The target is a DUF433 domain-containing protein from Spirosoma, or possibly one domain of it.

Target sequence: MKTLIASWEQEVKQSRIVALPEDDAYLQEVGVKVWDVLRHLANGLGEQSLRQTYPSLTQGDVRACELFGYLRAVRRL

Starting minibinder, 74 residues: MSEEERREMLEFRLEAVEEIERYYEAGALDEFRVRVSVLGRIFPPLREIYREAGPEDQARSLRAERERLRALLA

Structure prediction before any mutation:
């Protein structure tokens, strides 16, 4: 049994992420798309900058987005 | 962390590296860049990948990582 991956899958399921068609998703209540959060981070901008744009975004939301992006890359979601 | 968990982590990392490489091979460079960044954030020892300037350098680093992981799992 792959317990680490199952734990990550559960973490995403317990998050505010709402899946959309075609591998899209967004954070409920915040309204930002998961891939826009990830793109922001890929541009080298920090979590502090991200929270300036989305004040209600939490560090837990960012972690959930990272796990979502990784799990989609390996086709587990 | 048990040996079983360590092997699971390596296998999962290898799967991610190989899938991300396919984005580069397909020319989907924006999707590739974002996924390389995610990989480096999830696995801190790989964060050097997302610091590299361009997709060719990132792809070369991913190829080296794939080869290293395959050797570890052999």
């Amino acid at each position: 049994m792959k317990t680490l991956i199952a734990s990550w899958e559960q973490e995403v399921k317990q998050s505010r992420i709402v899946a959309l068609p075609e591998d899209d998703a967004y954070l409920q209540e915040v309204g930002v798309k998961v891939w826009d959060v990830l793109r922001h981070l890929a541009n080298g901008l920090g979590e502090q900058s991200l929270r300036q744009t989305y004040p209600s975004l939490t560090q837990g939301d960012v972690r959930a987005c990272e796990l979502f992006g990784y799990l989609r890359a390996v086709r587990r979601l | 962390m048990s040996e079983e968990e360590r092997r699971e982590m390596l296998e999962f990392r290898l799967e991610a590296v190989e899938e991300i490489e396919r984005y580069y091979e397909a020319g989907a460079l924006d999707e590739f860049r974002v996924r390389v960044s995610v990989l480096g954030r999830i696995f801190p020892p790989l964060r050097e990948i997302y610091r590299e300037a361009g997709p060719e350098d990132q792809a070369r680093s991913l190829r080296a990582e794939r080869e290293r992981l395959r050797a570890l799992l052999a």

The site is largely helical, with the target's aromatic Trp8, Trp35 and Tyr70 alongside its charged Arg39 and Glu66. All structures and binding changes here are computed from predicted interfaces, not measured.

Each design mutates the incumbent, the best design so far. Residues belong to the binder unless marked as the target's.

## Design 1

What does E8Y+E19V+V34W+R35I do?

Prediction: Binding is expected to be far weaker. Val34 and Arg35, on helix 2, originally rest against target Trp35, and Glu19 pairs with target Arg75. Tryptophan may crowd position 34, but no reliable pose emerges to check this.

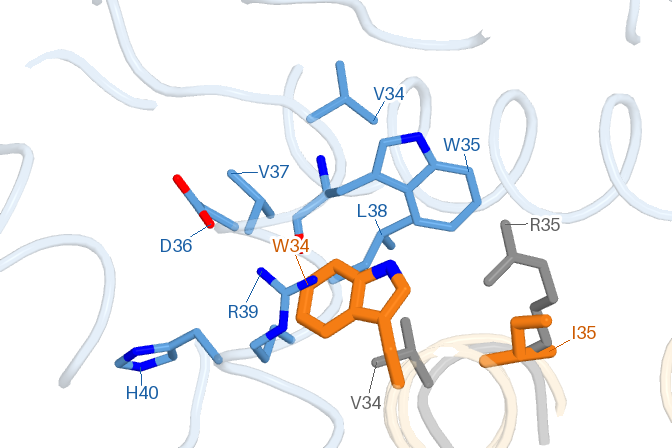
V34W+R35I laid onto the earlier pose near target Trp35 and Arg39, with old side chains gray, new ones orange and target residues blue. In every panel, a dashed line is a polar contact in that particular model; only those that persist from model to model count as bonds in the text.

## Design 2

How does E8D+A16S+V38I+I42L fare?

Prediction: It is inferior by the score. Ile38 adds target Gly69, but Leu42 lacks isoleucine's contact with target Trp8, and Asp30 loses its salt bridge to target Arg39. These losses may outweigh the gains.

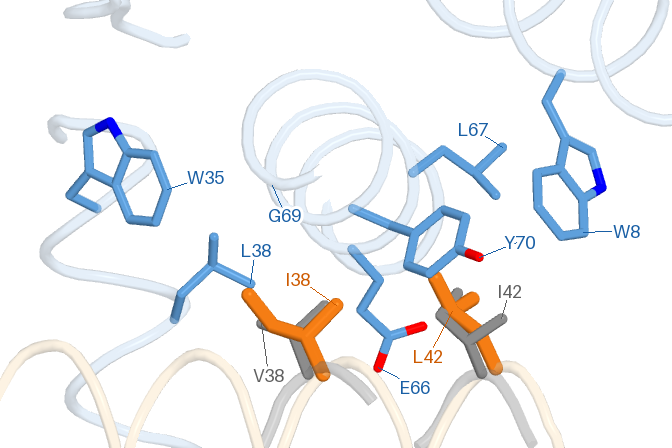
V38I+I42L beside target Trp8, Gly69 and Tyr70.

## Design 3

What follows from A16F+V34I+S37Y?

Prediction: The modelled interaction gets stronger, making this the incumbent. Phe16 reaches beyond target Tyr70 to target Ala73, while Ile34 keeps valine's partners. Tyr37 adds target Leu41 and a hydrogen bond to target Glu66, and Tyr50 now meets target Ala42. Larger side chains plausibly fill the interface better.

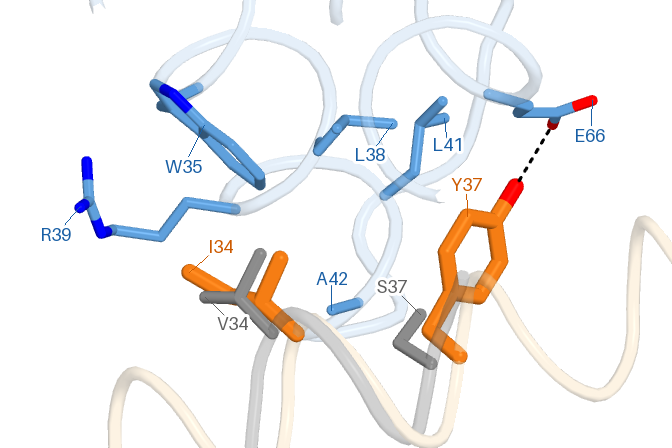
V34I+S37Y with target Trp35, Leu41 and Glu66.

## Design 4

Does E5D+E15A+I34M help?

Prediction: It comes out far behind. Ala15 gives up target Val74, and Arg33 loses its hydrogen bond to target Asn43. Met34 touches the same residues as isoleucine, so the contacts only partly explain the drop.

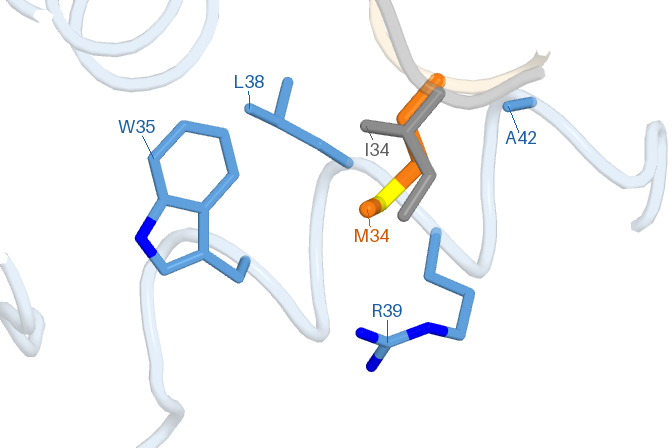
I34M beside target Trp35, Leu38 and Arg39.

## Design 5

What about R35I+Y37Q+R41L?

Prediction: It is expected to be a much weaker binder, and cannot be placed reliably. Tyr37 and Arg41 both engage target Glu66 in the incumbent, and leucine cannot form arginine's salt bridge, which may contribute.

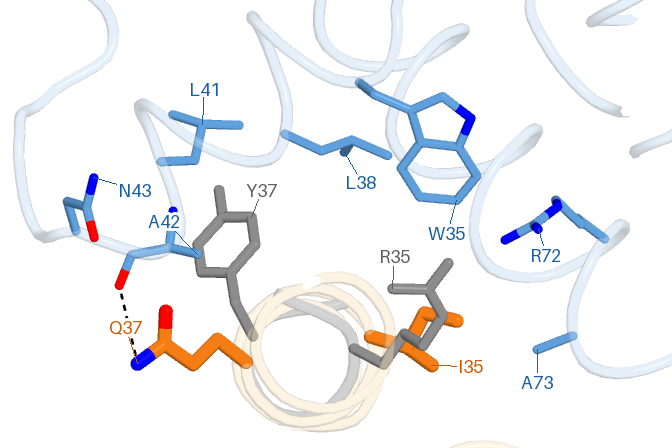
Y37Q+R35I near target Trp35, Leu41 and Ala42.

## Design 6

How does F12Q+R33P compare?

Prediction: It is far inferior by the score, with no dependable pose. Glutamine replaces a ring lying against target Ile5 and Val74. Proline removes the side chain bonded to target Asn43 and may distort helix 2.

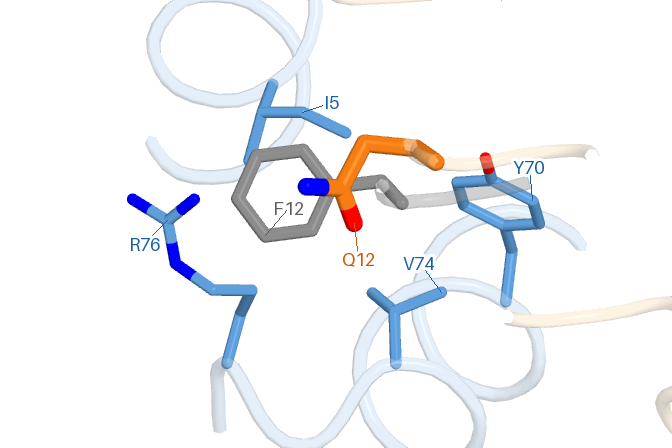
F12Q near target Ile5, Tyr70 and Val74.

## Design 7

What happens with F16A+Y37S+I42A?

Prediction: Modelled binding is much weaker. Ala16 only grazes the target, and Ser37 keeps just target Ala42. At binder position 42, alanine retains target Tyr70 but loses target Trp8, Glu66 and Leu67, probably leaving a cavity.

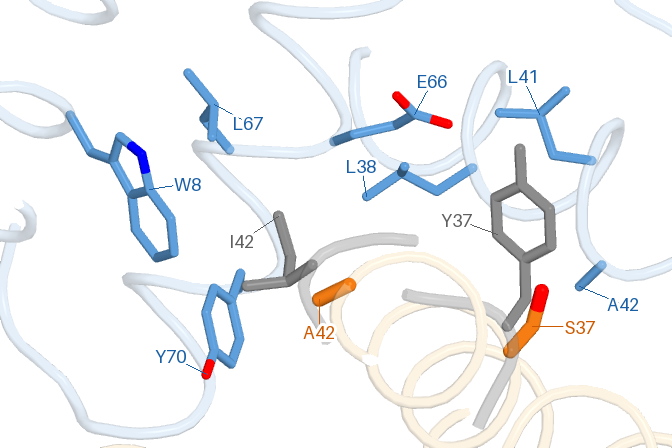
Y37S+I42A with target Trp8, Leu41 and Glu66.

## Design 8

Where does F12T+R33E+I42V+F43M land?

Prediction: It comes out behind. Thr12 gains a hydrogen bond to target Tyr70, which Met43 still touches. However, Glu33 lacks arginine's bond to target Asn43, and the shorter Val42 misses target Leu67.

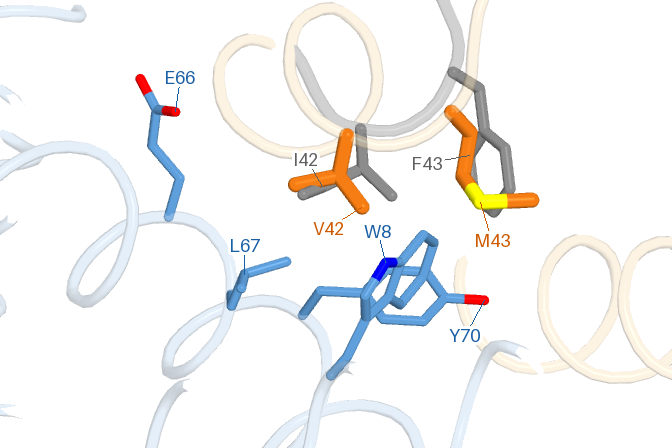
I42V+F43M beside target Trp8, Leu67 and Tyr70.

## Design 9

What does E5A+E15A+I42Y+Y50D change?

Prediction: The modelled interaction gets far weaker. Tyr42 loses target Glu66 and Leu67, Asp50 leaves target Ala42, and Ala15 leaves target Val74. The binder shifts, perhaps because tyrosine is too bulky for isoleucine's place.

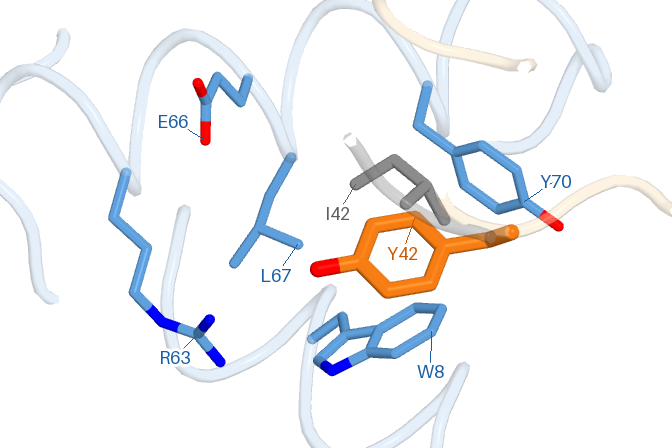
I42Y among target Trp8, Glu66, Leu67 and Tyr70.

## Design 10

How does E19D+R35K+R41I perform?

Prediction: By the score it is far inferior, and its pose is uncertain. Positions 19 and 35 keep their charges, whereas Ile41 cannot pair with the charge of target Glu66, one possible cause.

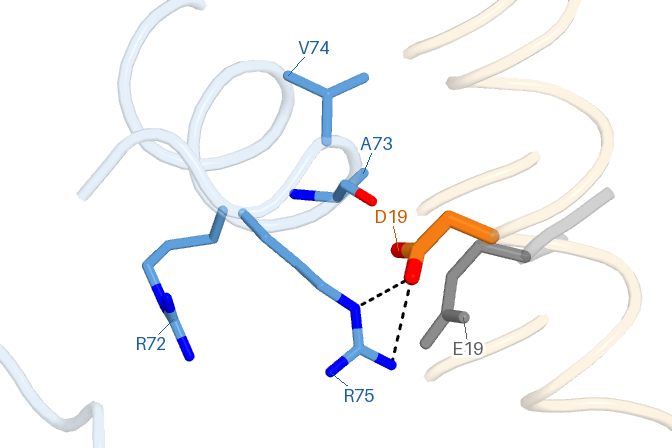
E19D near target Ala73 and Arg75.

## Design 11

What comes of E8W+R35F+Y37V+I42H?

Prediction: Much weaker binding is expected. Polar histidine may suit the hydrophobic patch at target Trp8 and Leu67 poorly, and Val37 cannot offer tyrosine's hydrogen bond. Without a trustworthy pose, these remain guesses.

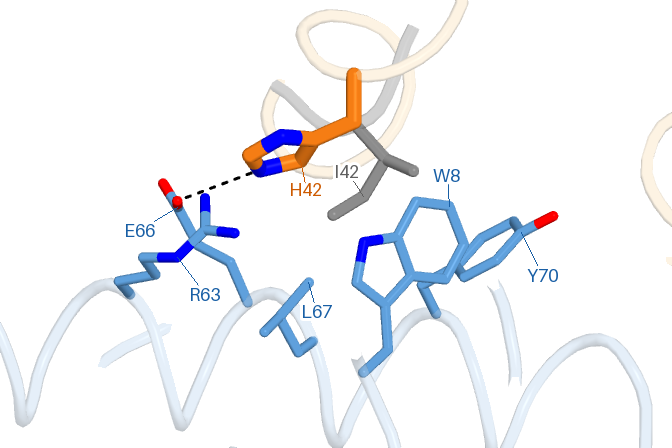
I42H near target Trp8, Leu67 and Tyr70.

## Design 12

Does D30E+V38I help?

Prediction: It is superior by the score and becomes the incumbent. Asp30 has no lasting partner by this stage, while the longer Glu30 forms a salt bridge with target Arg39. Ile38 keeps target Leu38 and Tyr70 and adds target Gly69, whose lack of a side chain may leave room. Either mutation could be responsible.

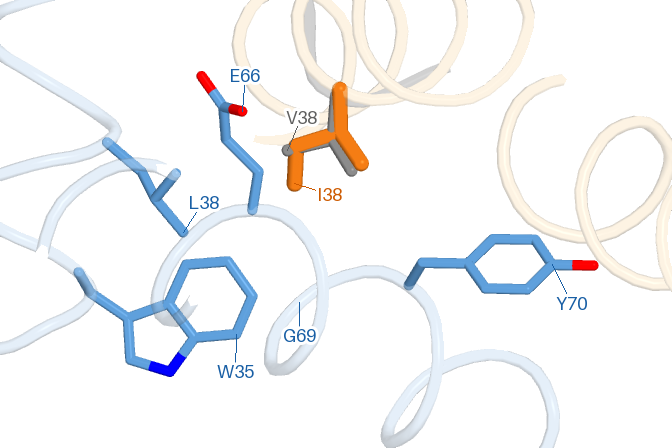
V38I with target Leu38, Gly69 and Tyr70.

## Design 13

What is the effect of F12L+F16G+Y24F+Y37S?

Prediction: Modelled binding is about unchanged, so the incumbent stays. Gly16 and Ser37 shed ring contacts, but backbone hydrogen bonds from Leu12 and Gly16 to target Tyr70 may compensate. Position 24 stays unengaged.

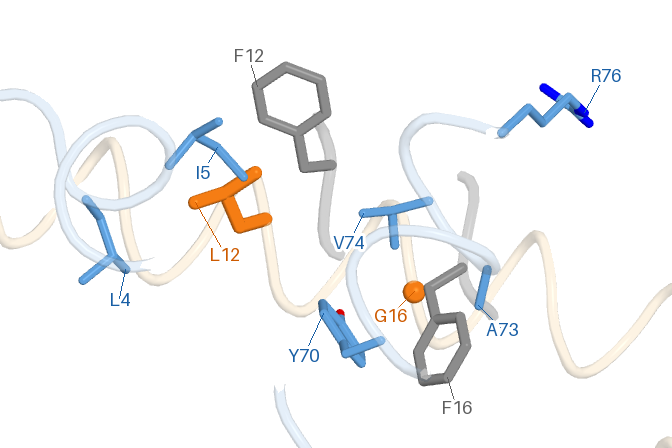
F12L+F16G beside target Leu4, Ile5 and Tyr70.

## Design 14

How does E15K+I38F+Y50L turn out?

Prediction: It falls far behind, with no credible pose. Phenylalanine may overfill the space Ile38 occupies by target Gly69, though the charge reversal near target Val74 or the loss of Tyr50 could also matter.

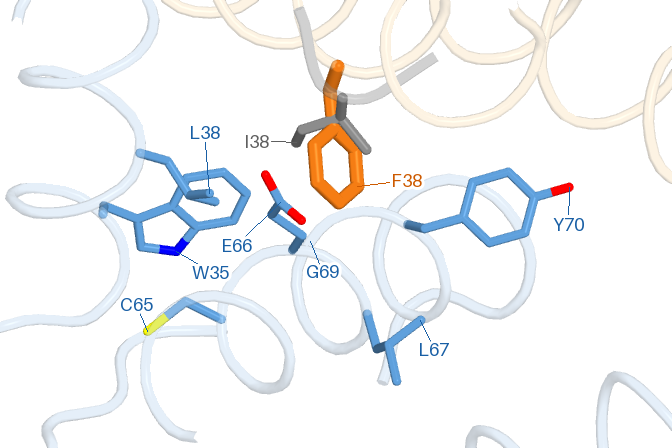
I38F near target Leu38, Gly69 and Tyr70.

## Design 15

What about E8D+F12A+R22K+I42L?

Prediction: It is expected to be a far stronger binder, and takes over as incumbent. Where Glu8 only brushes target Thr3, Asp8 lies against target Met1 and Thr3 and hydrogen-bonds to the backbone of target Leu4. Ala12 keeps target Ile5 and gains a backbone hydrogen bond to target Tyr70. Leu42 retains isoleucine's partners, and Lys22 has none.

Smaller side chains may let helix 1 settle against the target's N-terminus. E8D and I42L also appear in the inferior design 2, so context seems to matter.

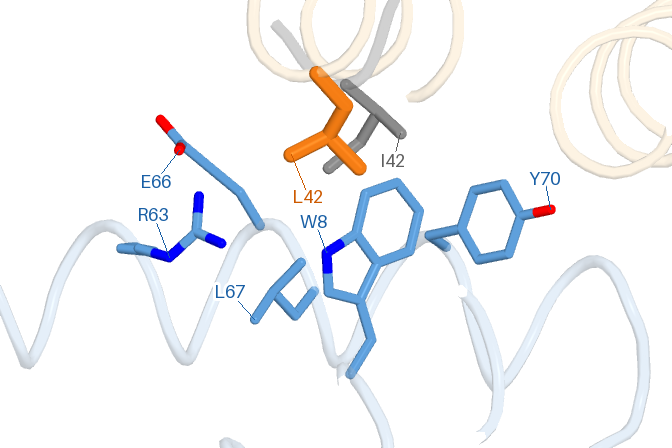
I42L among target Trp8, Glu66, Leu67 and Tyr70.

## Design 16

Where does A12M+R33H+R35P+Y37L land?

Prediction: The modelled interaction weakens greatly. Met12 reaches more target residues, yet helix 1 lets go of target Met1. His33 loses target Asn43, and Pro35 loses target Trp35 while possibly straining helix 2.

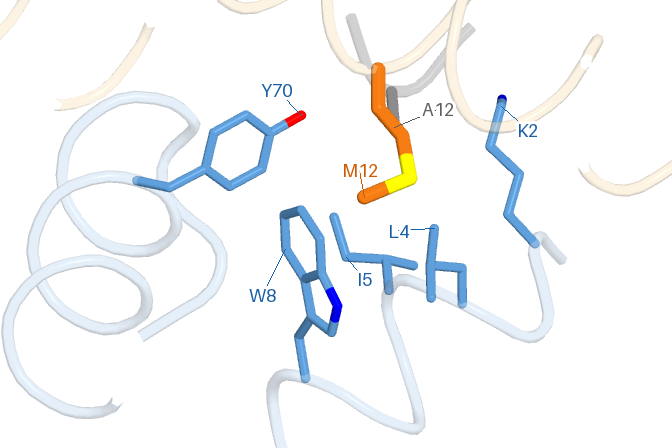
A12M with target Leu4, Ile5, Trp8 and Tyr70.

## Design 17

What does E4A+M9R+E15L do?

Prediction: It is roughly level by the score, and the incumbent stays. Ala4 still touches target Met1 and Arg9 target Leu4, while Leu15 only skims target Val74. These positions seem to allow some variety.

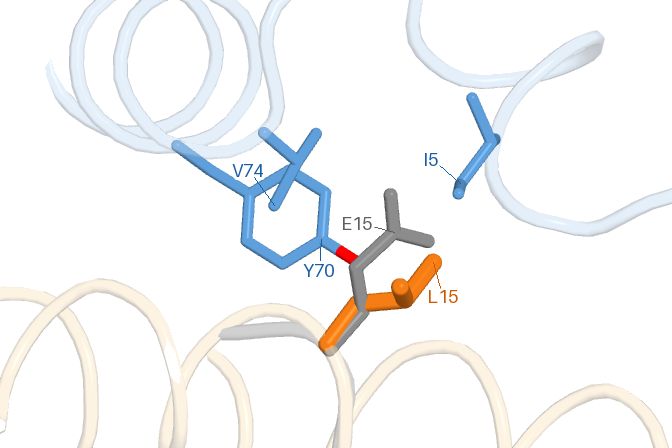
E15L near target Ile5, Tyr70 and Val74.

## Design 18

How does A12V+F16H+R41I+F43Y fare?

Prediction: It comes out far behind. His16 keeps phenylalanine's partners, but Val12 loses the backbone hydrogen bond to target Tyr70. Ile41 touches target Glu66 without a salt bridge, and Tyr43 leaves target Trp8 and Tyr70. These losses probably add up.

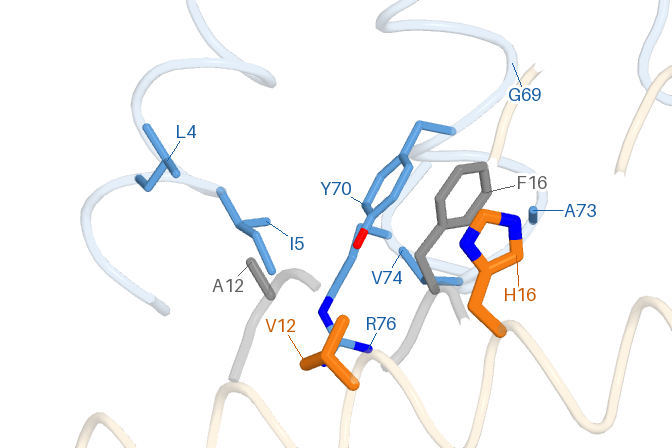
F16H+A12V beside target Ile5, Tyr70 and Val74.

## What the predictions favor

Design 15 is best overall, with predicted binding far stronger than the start's. It carries A16F+V34I+S37Y, D30E+V38I and E8D+F12A+R22K+I42L.

Final sequence: MSEEERRDMLEARLEFVEEIEKYYEAGALEEFRIRVYILGRLFPPLREIYREAGPEDQARSLRAERERLRALLA

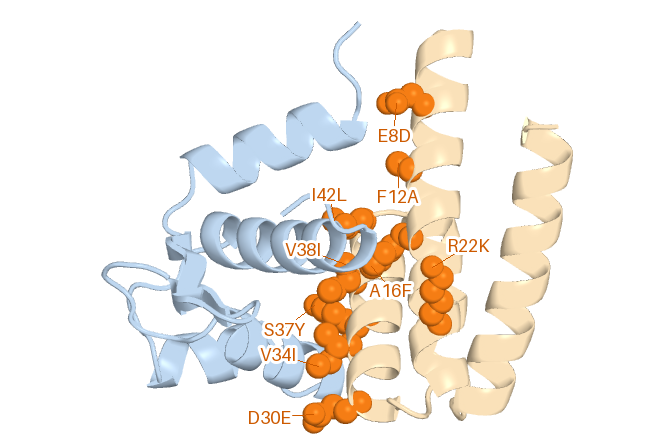
The final complex, with the target pale blue, the binder pale orange and side chains that differ from the start as orange spheres.

Because mutations always come in groups, each preference is an inference. On helix 2, the predictions favor medium, branched hydrophobic side chains: Ile34 against target Trp35, Ile38 by target Gly69, and leucine or isoleucine at 42 among target Trp8, Leu67 and Tyr70, with Phe43 alongside. Around them, Glu30 pairs with target Arg39, Arg41 with target Glu66 and Arg33 with target Asn43, while Arg35 rests on target Trp35.

On helix 1, they favor short side chains, Asp8 and Ala12, facing the target's N-terminal stretch. The rings of Phe16 and, on helix 2, Tyr37 widen the interface, although design 13 holds level without them.

Designs fare poorly in the predictions when they put rings at 34, 38 or 42, shrink position 42, insert proline into helix 2, or replace Arg33, Arg35, Arg41, Phe43 or Tyr50.